Mutating a minibinder against a DUF159 family protein

The target was a DUF159 family protein from Brevundimonas sp.

Target sequence: MLRNGGDALRGWADARCLIPADGFYEFTDAEPGQKRKTKWRFTMTGKDWFWIAGIVKDGAWAMLTTEPGSDIAPYHDRQIVVLDQARGVGWLDLRRPQRELLVSSPAGRFNVEKAFP

Starting binder sequence: MKKEKVYILDEKGNILEFEIDEDQKIQVAIPLDDLEDKIEEYEGLEIRFLKNLKKIEEFLKKYR

Here is the predicted structure of the unmutated complex.
Amino acid sequence: MLRNGGDALRGWADARCLIPADGFYEFTDAEPGQKRKTKWRFTMTGKDWFWIAGIVKDGAWAMLTTEPGSDIAPYHDRQIVVLDQARGVGWLDLRRPQRELLVSSPAGRFNVEKAFP
Amino acid sequence: MKKEKVYILDEKGNILEFEIDEDQKIQVAIPLDDLEDKIEEYEGLEIRFLKNLKKIEEFLKKYR
């Protein structure tokens, strides 16, 4: 069974993978009067799910990150690599350089809404 | 401790499954160059993993 992270992933990944998701959350500093951080829900505009680019090595997996696009930059200094459903096929094609696909999402790719408070 | 089932699609077209603890901090890979990735925690990330296997299977029929 695969596990998230760990020292097994050090070095160049042996294999690529896609992790299907329908949303993710980022957190910012708590609002005045709140103890918990502010929670923000991200979903892909116009799509009900998407791929996250990942790697697998020696029984371990991880999602890849890149510089944040404008939708995410106000919330975090990295973003996961999100691919729409059709473009995920390119990530699994080992003939394509990873750098072409490990790019920030364009402005407007995500709907963002406050989930807490 | 509750565990969440996660599906992934590997490069050979297999749907693999694994478990993650609900409260596990997510570790991610930061590409340093073409030779190596750095593994670290992504602070403040939660993923809504897709649990509807039929959607993944429908995708595979369409794009295979």

All structures and outcomes here were predicted by computer, and none was measured in the laboratory.

The first step made Glu36His and Leu50His in the starting binder, the initial parent. Glu36 grazed target residues 10 to 12, while Leu50, in a loop, lay against target Pro20, Ala21 and Trp49. Predicted affinity was essentially unchanged, so the parent was kept. His50 preserved those contacts and hydrogen-bonded to target Asp22, suggesting that a polar ring can stand in for leucine here.

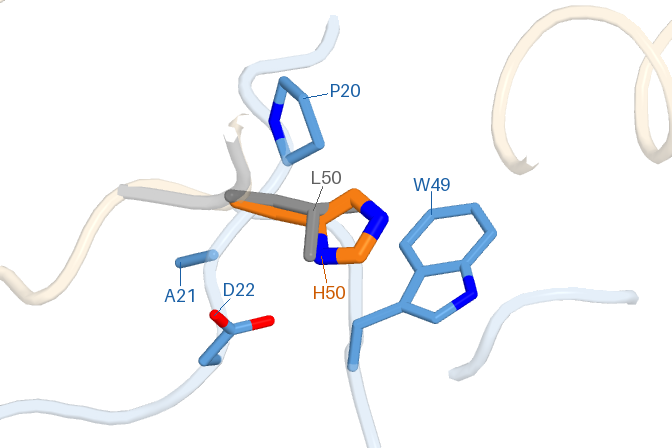
Leu50His, with the old side chain gray, the new one orange, and target Pro20, Ala21, Asp22 and Trp49 blue. In every panel, a dashed line is a polar contact in that particular model; the description keeps to bonds found in a majority of the models.

Leu16Val and Phe18Leu followed in the second strand, where Leu16 had no steady partner and Phe18 touched target Leu2 and Trp61. The complex was predicted to be about as stable, and neither mutation was retained. Leu18 reached both partners, so an aromatic ring seemed unnecessary.

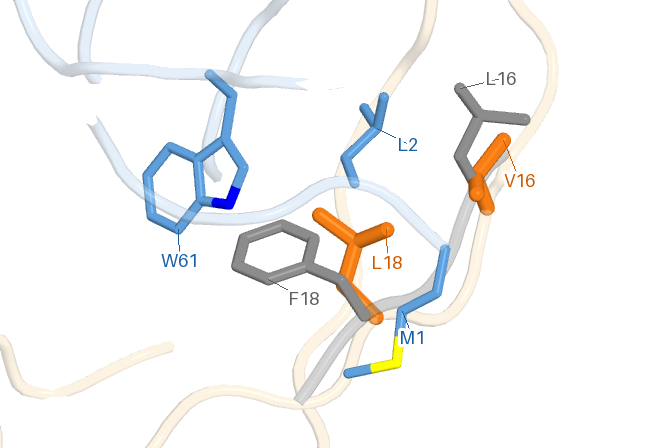
Phe18Leu and Leu16Val with target Met1, Leu2 and Trp61.

Next came Pro31Ser and Glu57Arg. Pro31, in the third strand, rested on target Leu102, and Glu57, in the helix, made no lasting contact. Expected affinity hardly moved, and the parent stayed. Neither new residue engaged the target, implying that the proline's contact contributed little.

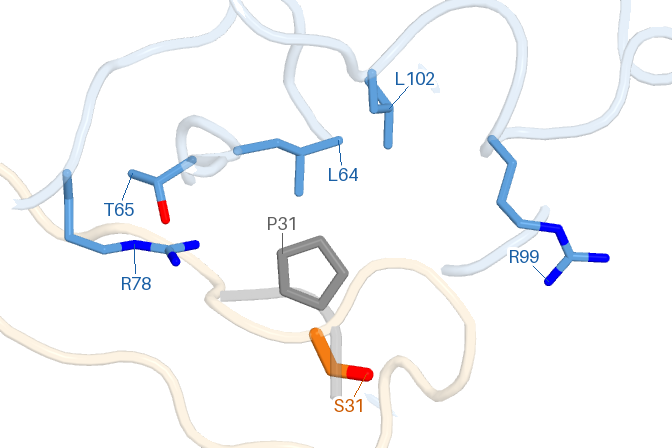
Pro31Ser with target Leu64, Thr65 and Leu102.

Tyr7Asn and Tyr63Phe replaced a first-strand tyrosine that brushed target Ile19 and Pro20 and a helical one that met target Ala86 and Val89. The pair was predicted to destabilize the complex severely and was discarded. No reliable binding pose emerged, so contacts cannot explain the result. Asparagine may have supported the strand poorly.

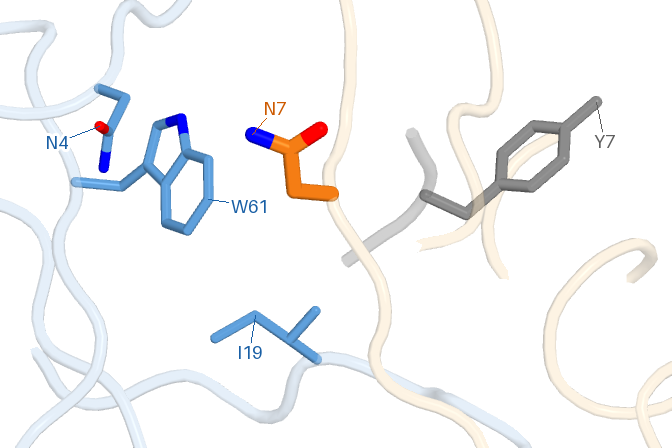
Tyr7Asn, overlaid on the parent's pose, with target Asn4, Ile19 and Trp61.

The fifth step combined Gln24Ile and Phe59Met. Loop residue Gln24 hydrogen-bonded to target Asn4, and helical Phe59 nestled among target Trp49, Trp51, Gln85 and Val89. A large reduction in affinity was expected, and the parent stood. Ile24 had no steady contact, and Met59 kept only Trp49. A flexible methionine probably filled this aromatic patch less well than a ring, although the two mutations were not separated.

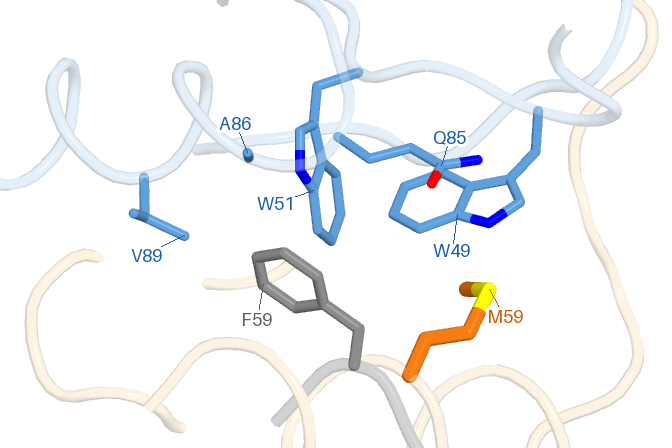
Phe59Met with target Trp49, Trp51, Gln85 and Val89.

Gln24Asn shortened the same glutamine, while Leu45Ile altered a loop residue lying on target Phe24. The modelled effect was neutral, and both were set aside. Ile45 additionally reached target Glu26 and Ile80. Asn24 lost the bond to target Asn4 without evident cost, pointing toward Met59 as the likelier problem in the previous step.

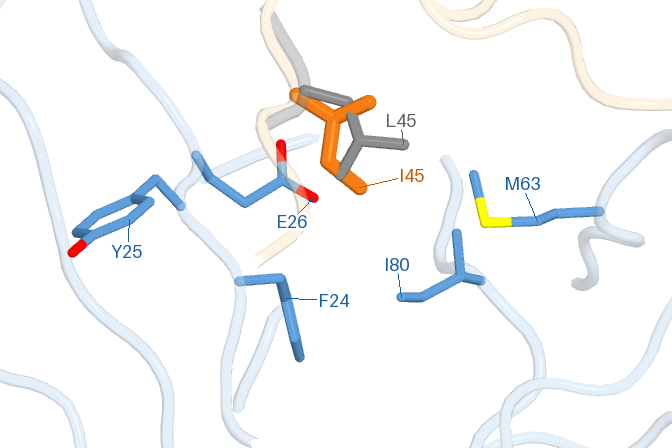
Leu45Ile with target Phe24, Glu26 and Ile80.

Phe18Leu and Leu45Ile were then retried alongside Glu43Asn, at a loop position that skimmed target His76. With predicted stability about level, the parent remained. Leu18 touched target Asn4 and Trp61, Ile45 again reached target Ile80, and Asn43 stayed peripheral. These hydrophobic positions apparently tolerated modest changes of shape.

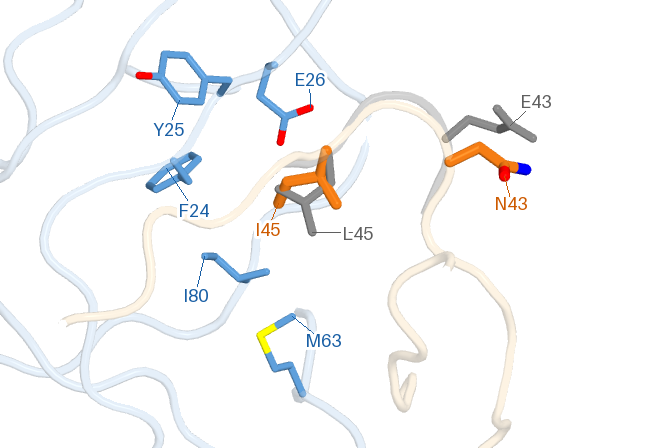
Leu45Ile and Glu43Asn with target Phe24, Glu26 and Ile80.

In the fifth strand, Glu46Asn and Arg48Lys changed residues that formed salt bridges with target Lys39 and Asp22, respectively. No appreciable change in affinity was expected, and neither was adopted. Both bridges disappeared, but backbone hydrogen bonds to target Asp22, Gly23 and Tyr25 survived. Strand pairing probably mattered more here than charge pairing.

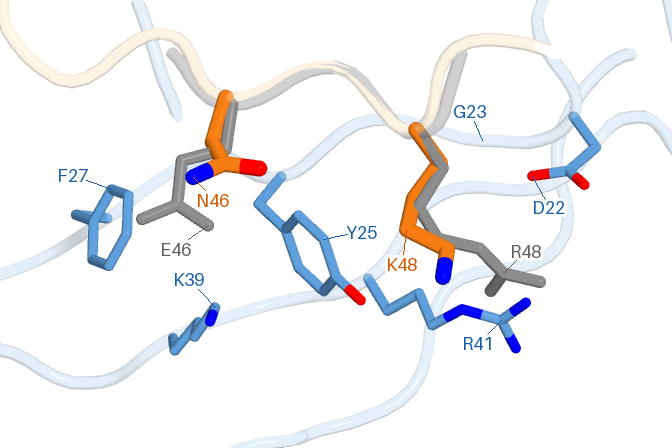
Arg48Lys and Glu46Asn with target Asp22, Tyr25 and Lys39.

The ninth step introduced Pro31Tyr and Tyr42Arg. Pro31 touched target Leu102, while loop residue Tyr42 hydrogen-bonded to target Glu26 and the Arg78 backbone and lay against Thr65 and His76. Together they were predicted to stabilize the complex, and this variant became the parent. Tyr31 kept the Leu102 contact, and Arg42 formed a salt bridge with Glu26 and a hydrogen bond with His76. A positive charge beside the acidic Glu26 plausibly helped, though either mutation could have contributed.

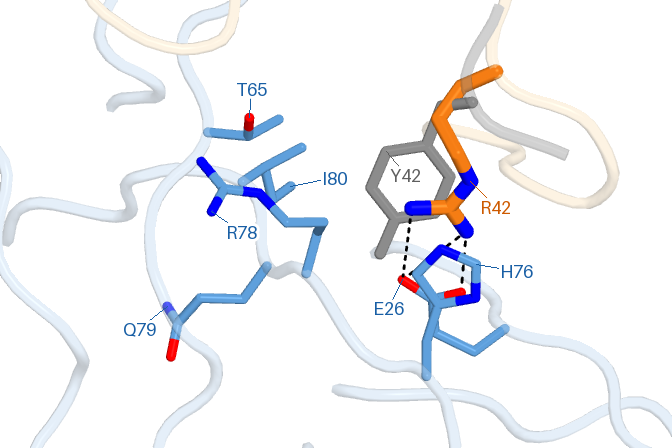
Tyr42Arg with target Glu26, Thr65, His76 and Arg78.

Ile8Val, Glu36Ile and Arg48Ile were made together in three strands. Ile8 touched target Cys17, Ile19 and Trp61, Glu36 had no steady partner, and Arg48 paired with target Asp22 while sitting near the like charge of target Arg41. The trio was expected to enhance affinity and was carried forward. Val8 lost Trp61, Ile36 gained target Leu64, and Ile48 kept its backbone bonds while packing against target Tyr25 and Arg41. Added hydrophobic contact and relief of repulsion are both plausible causes.

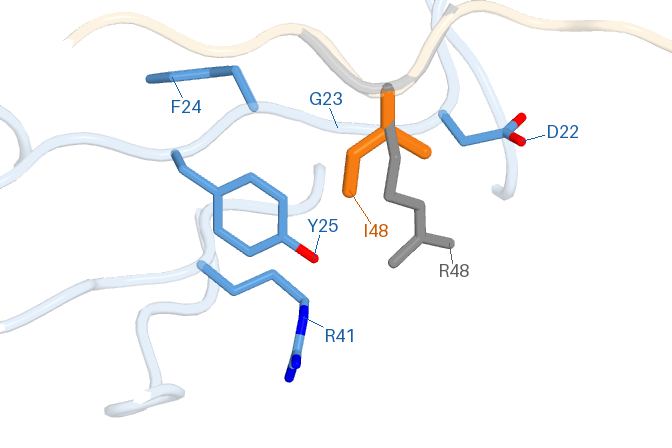
Arg48Ile with target Asp22, Tyr25 and Arg41.

Tyr7Val, Leu9Asn and Ile39Ser came next. Tyr7 was at the fringe of the interface, Leu9 paired with the backbone of target Leu18 and contacted Trp51 and Leu92, and fourth-strand Ile39 touched target Leu2 and Leu9. The model predicted a greatly destabilized complex, and the set was dropped. Without a trustworthy pose, no new contacts could be assigned. Placing polar side chains at two hydrophobic contacts may have been responsible, but both steps that removed Tyr7 fared this way.

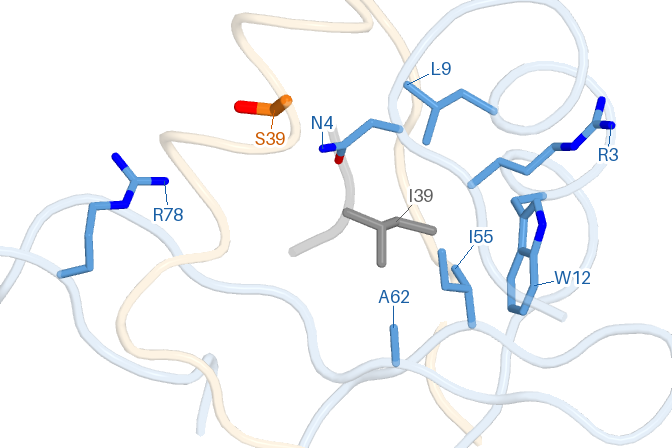
Ile39Ser, overlaid on the parent's pose, with target Asn4, Leu9 and Trp12.

The twelfth step made Ile30Glu, Asp34Tyr and Arg42Ala. Ile30 lightly touched target Thr65 and Arg78, while loop residues Asp34 and Arg42 formed salt bridges with target Arg99 and Glu26. Expected affinity fell sharply, leaving the parent in place. Glu30 gained a bridge to Arg78, but Tyr34 and Ala42 had no steady contacts. The new charge pair apparently could not make up for the lost loop interactions.

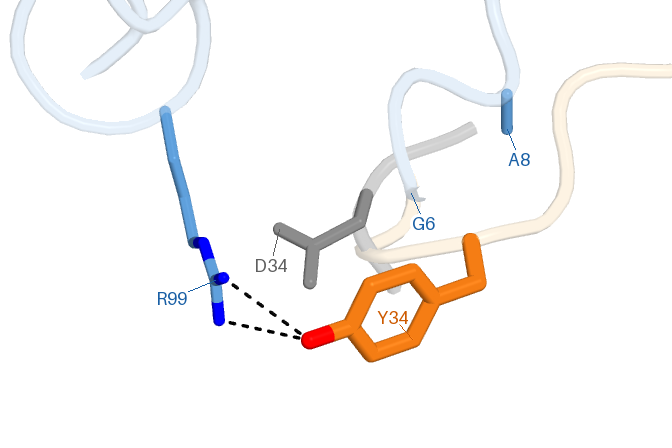
Asp34Tyr, with the parent overlaid on the variant's pose, and target Gly6, Ala8 and Arg99.

Tyr31Phe and Phe59Tyr removed a hydroxyl from the ring against target Gln98 and Leu102 and added one to the ring beside target Trp49 and Trp51. Computed stability was much the same, and the parent was retained. Both rings kept their packing, Phe31 also reached target Arg99, and Tyr59 hydrogen-bonded to the backbone of target Gln85 and Val89. The rings seemed to matter more than their hydroxyls.

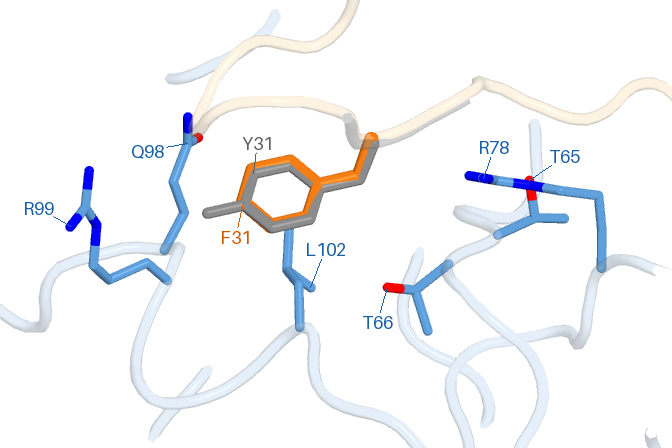
Tyr31Phe with target Gln98, Arg99 and Leu102.

Ile30Asn and Asp34Gln revisited the residue grazing target Thr65 and the one bridging to target Arg99. They left predicted affinity about where it was and were not kept. Asn30 hydrogen-bonded to Thr65, whereas Gln34 only brushed target Gln98 and Arg99. Either the salt bridge was dispensable or the new bond offset its loss.

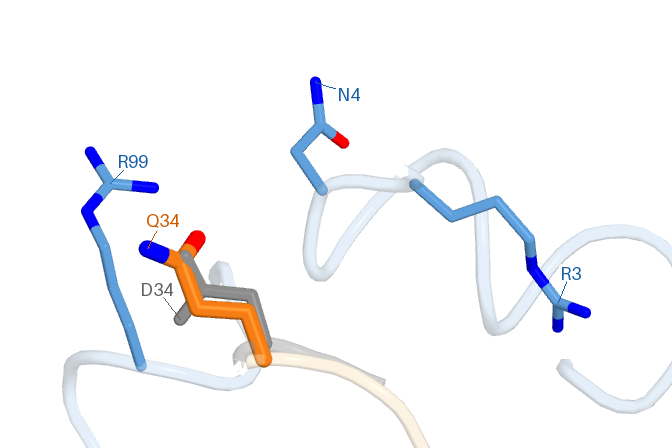
Asp34Gln with target Arg3, Asn4 and Arg99.

Lys38Tyr was then paired with Leu50Ala. Fourth-strand Lys38 scarcely reached target Asn4, Gly5 and Leu9, while Leu50 covered target Pro20, Ala21 and Trp49. This pair was expected to reduce affinity and was rejected. Tyr38 remained marginal, and Ala50 lost Trp49. Since histidine had preserved that contact and been tolerated, alanine may have been too small, though Tyr38 could share the blame.

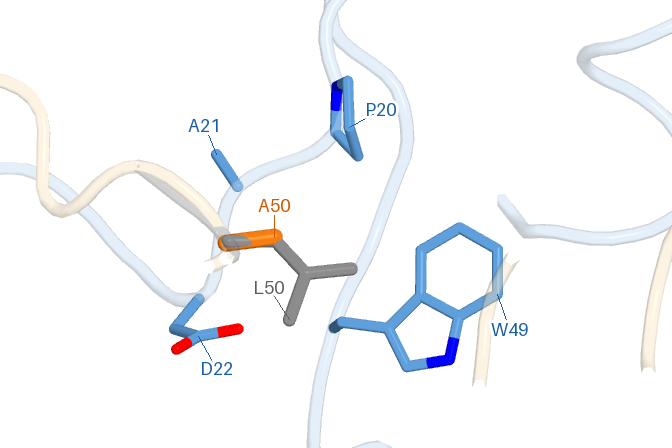
Leu50Ala with target Pro20, Ala21 and Trp49.

Tyr7Ile and Ile47Leu changed the fringe tyrosine and a fifth-strand residue seated on target Ile52 and Met63. The complex was predicted to be destabilized, so the parent stayed. Ile7 touched target Pro20 and Leu47 kept both partners, but binder Val8 and Phe49 lost target Ile19, and Phe49 also lost target Trp61. The altered shapes may have disturbed neighboring packing.

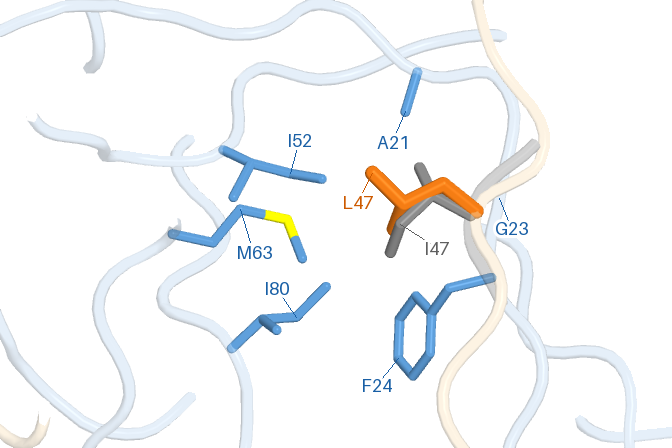
Ile47Leu with target Ile52 and Met63.

The next step made Glu11Tyr and Gln27Lys. Loop residue Glu11 had only a backbone pairing with target Arg16, while third-strand Gln27 touched target Leu2 and Ala62 and paired with the Met63 backbone. Enhanced affinity was predicted, and the variant became the parent. Both backbone pairings persisted, Lys27 lost Leu2, and Tyr11 added packing against target Asp14 and Leu94. That extra surface is a likely explanation, although tyrosine was not tested alone.

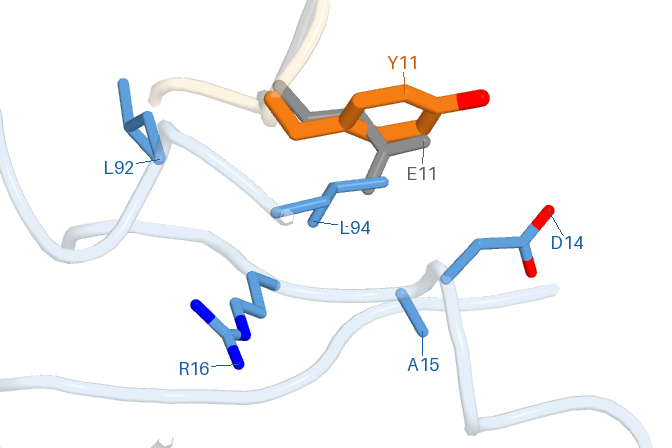
Glu11Tyr with target Asp14, Arg16 and Leu94.

Lys38Tyr returned together with Arg42Leu. Lys38 now had no steady contact, whereas Arg42 still engaged target Glu26 and His76. These mutations were predicted to destabilize the complex and were left out. Tyr38 found no partner, and Leu42 touched His76 but lost the salt bridge and hydrogen bond. This suggests that position 42 favors a polar partner for Glu26, as both tyrosine and arginine were, but a cost from Tyr38 cannot be excluded.

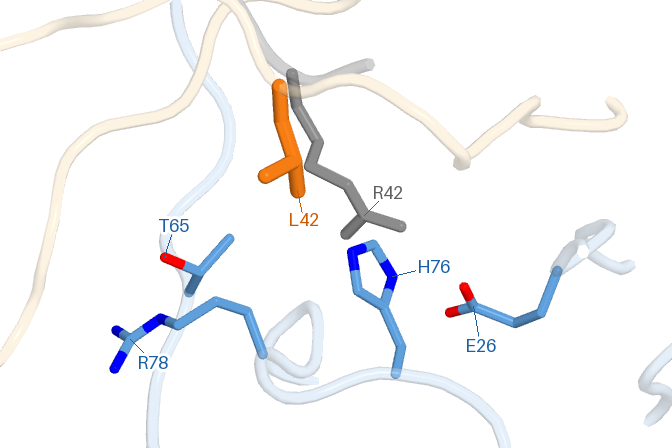
Arg42Leu with target Glu26 and His76.

The best design carried Ile8Val, Glu11Tyr, Gln27Lys, Pro31Tyr, Glu36Ile, Tyr42Arg and Arg48Ile. It was predicted to form a far more stable complex than the starting binder, with a confidently modelled interface.

Final binder sequence: MKKEKVYVLDYKGNILEFEIDEDQKIKVAIYLDDLIDKIEEREGLEIIFLKNLKKIEEFLKKYR

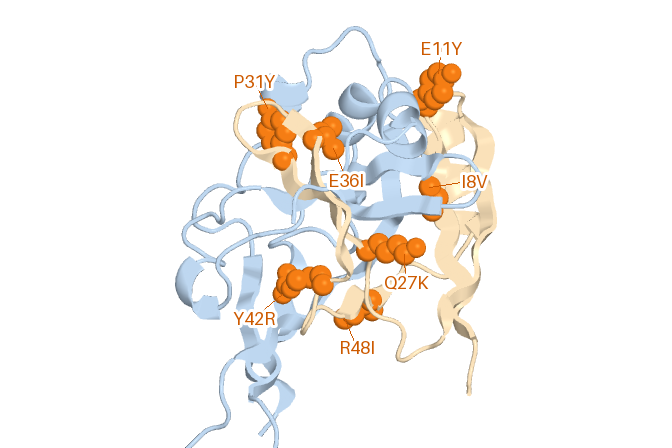
The final complex, with the target pale blue, the binder pale orange and the mutated side chains as orange spheres.

Overall, the predictions favored a binder that paired its backbone with the target's: positions 9 and 11 with target Leu18 and Arg16, positions 27, 29 and 31 with target Met63 and Thr65, and positions 46, 48 and 50 with the target stretch from Pro20 to Tyr25. Around this framework they favored hydrophobic side chains at binder positions 9, 36, 39 and 48, isoleucine at 47, aromatic rings at 11, 31 and 59, enough bulk at 50 to reach target Trp49, and arginine at 42 facing target Glu26. The salt bridges from positions 34, 46 and 48 appeared replaceable. Because mutations were made in groups, these preferences remain inferences, but the predictions argued against replacing Tyr7, making 9 and 39 polar, putting tyrosine at 38 or a nonpolar residue at 42, shrinking 50 to alanine, or removing the ring at 59.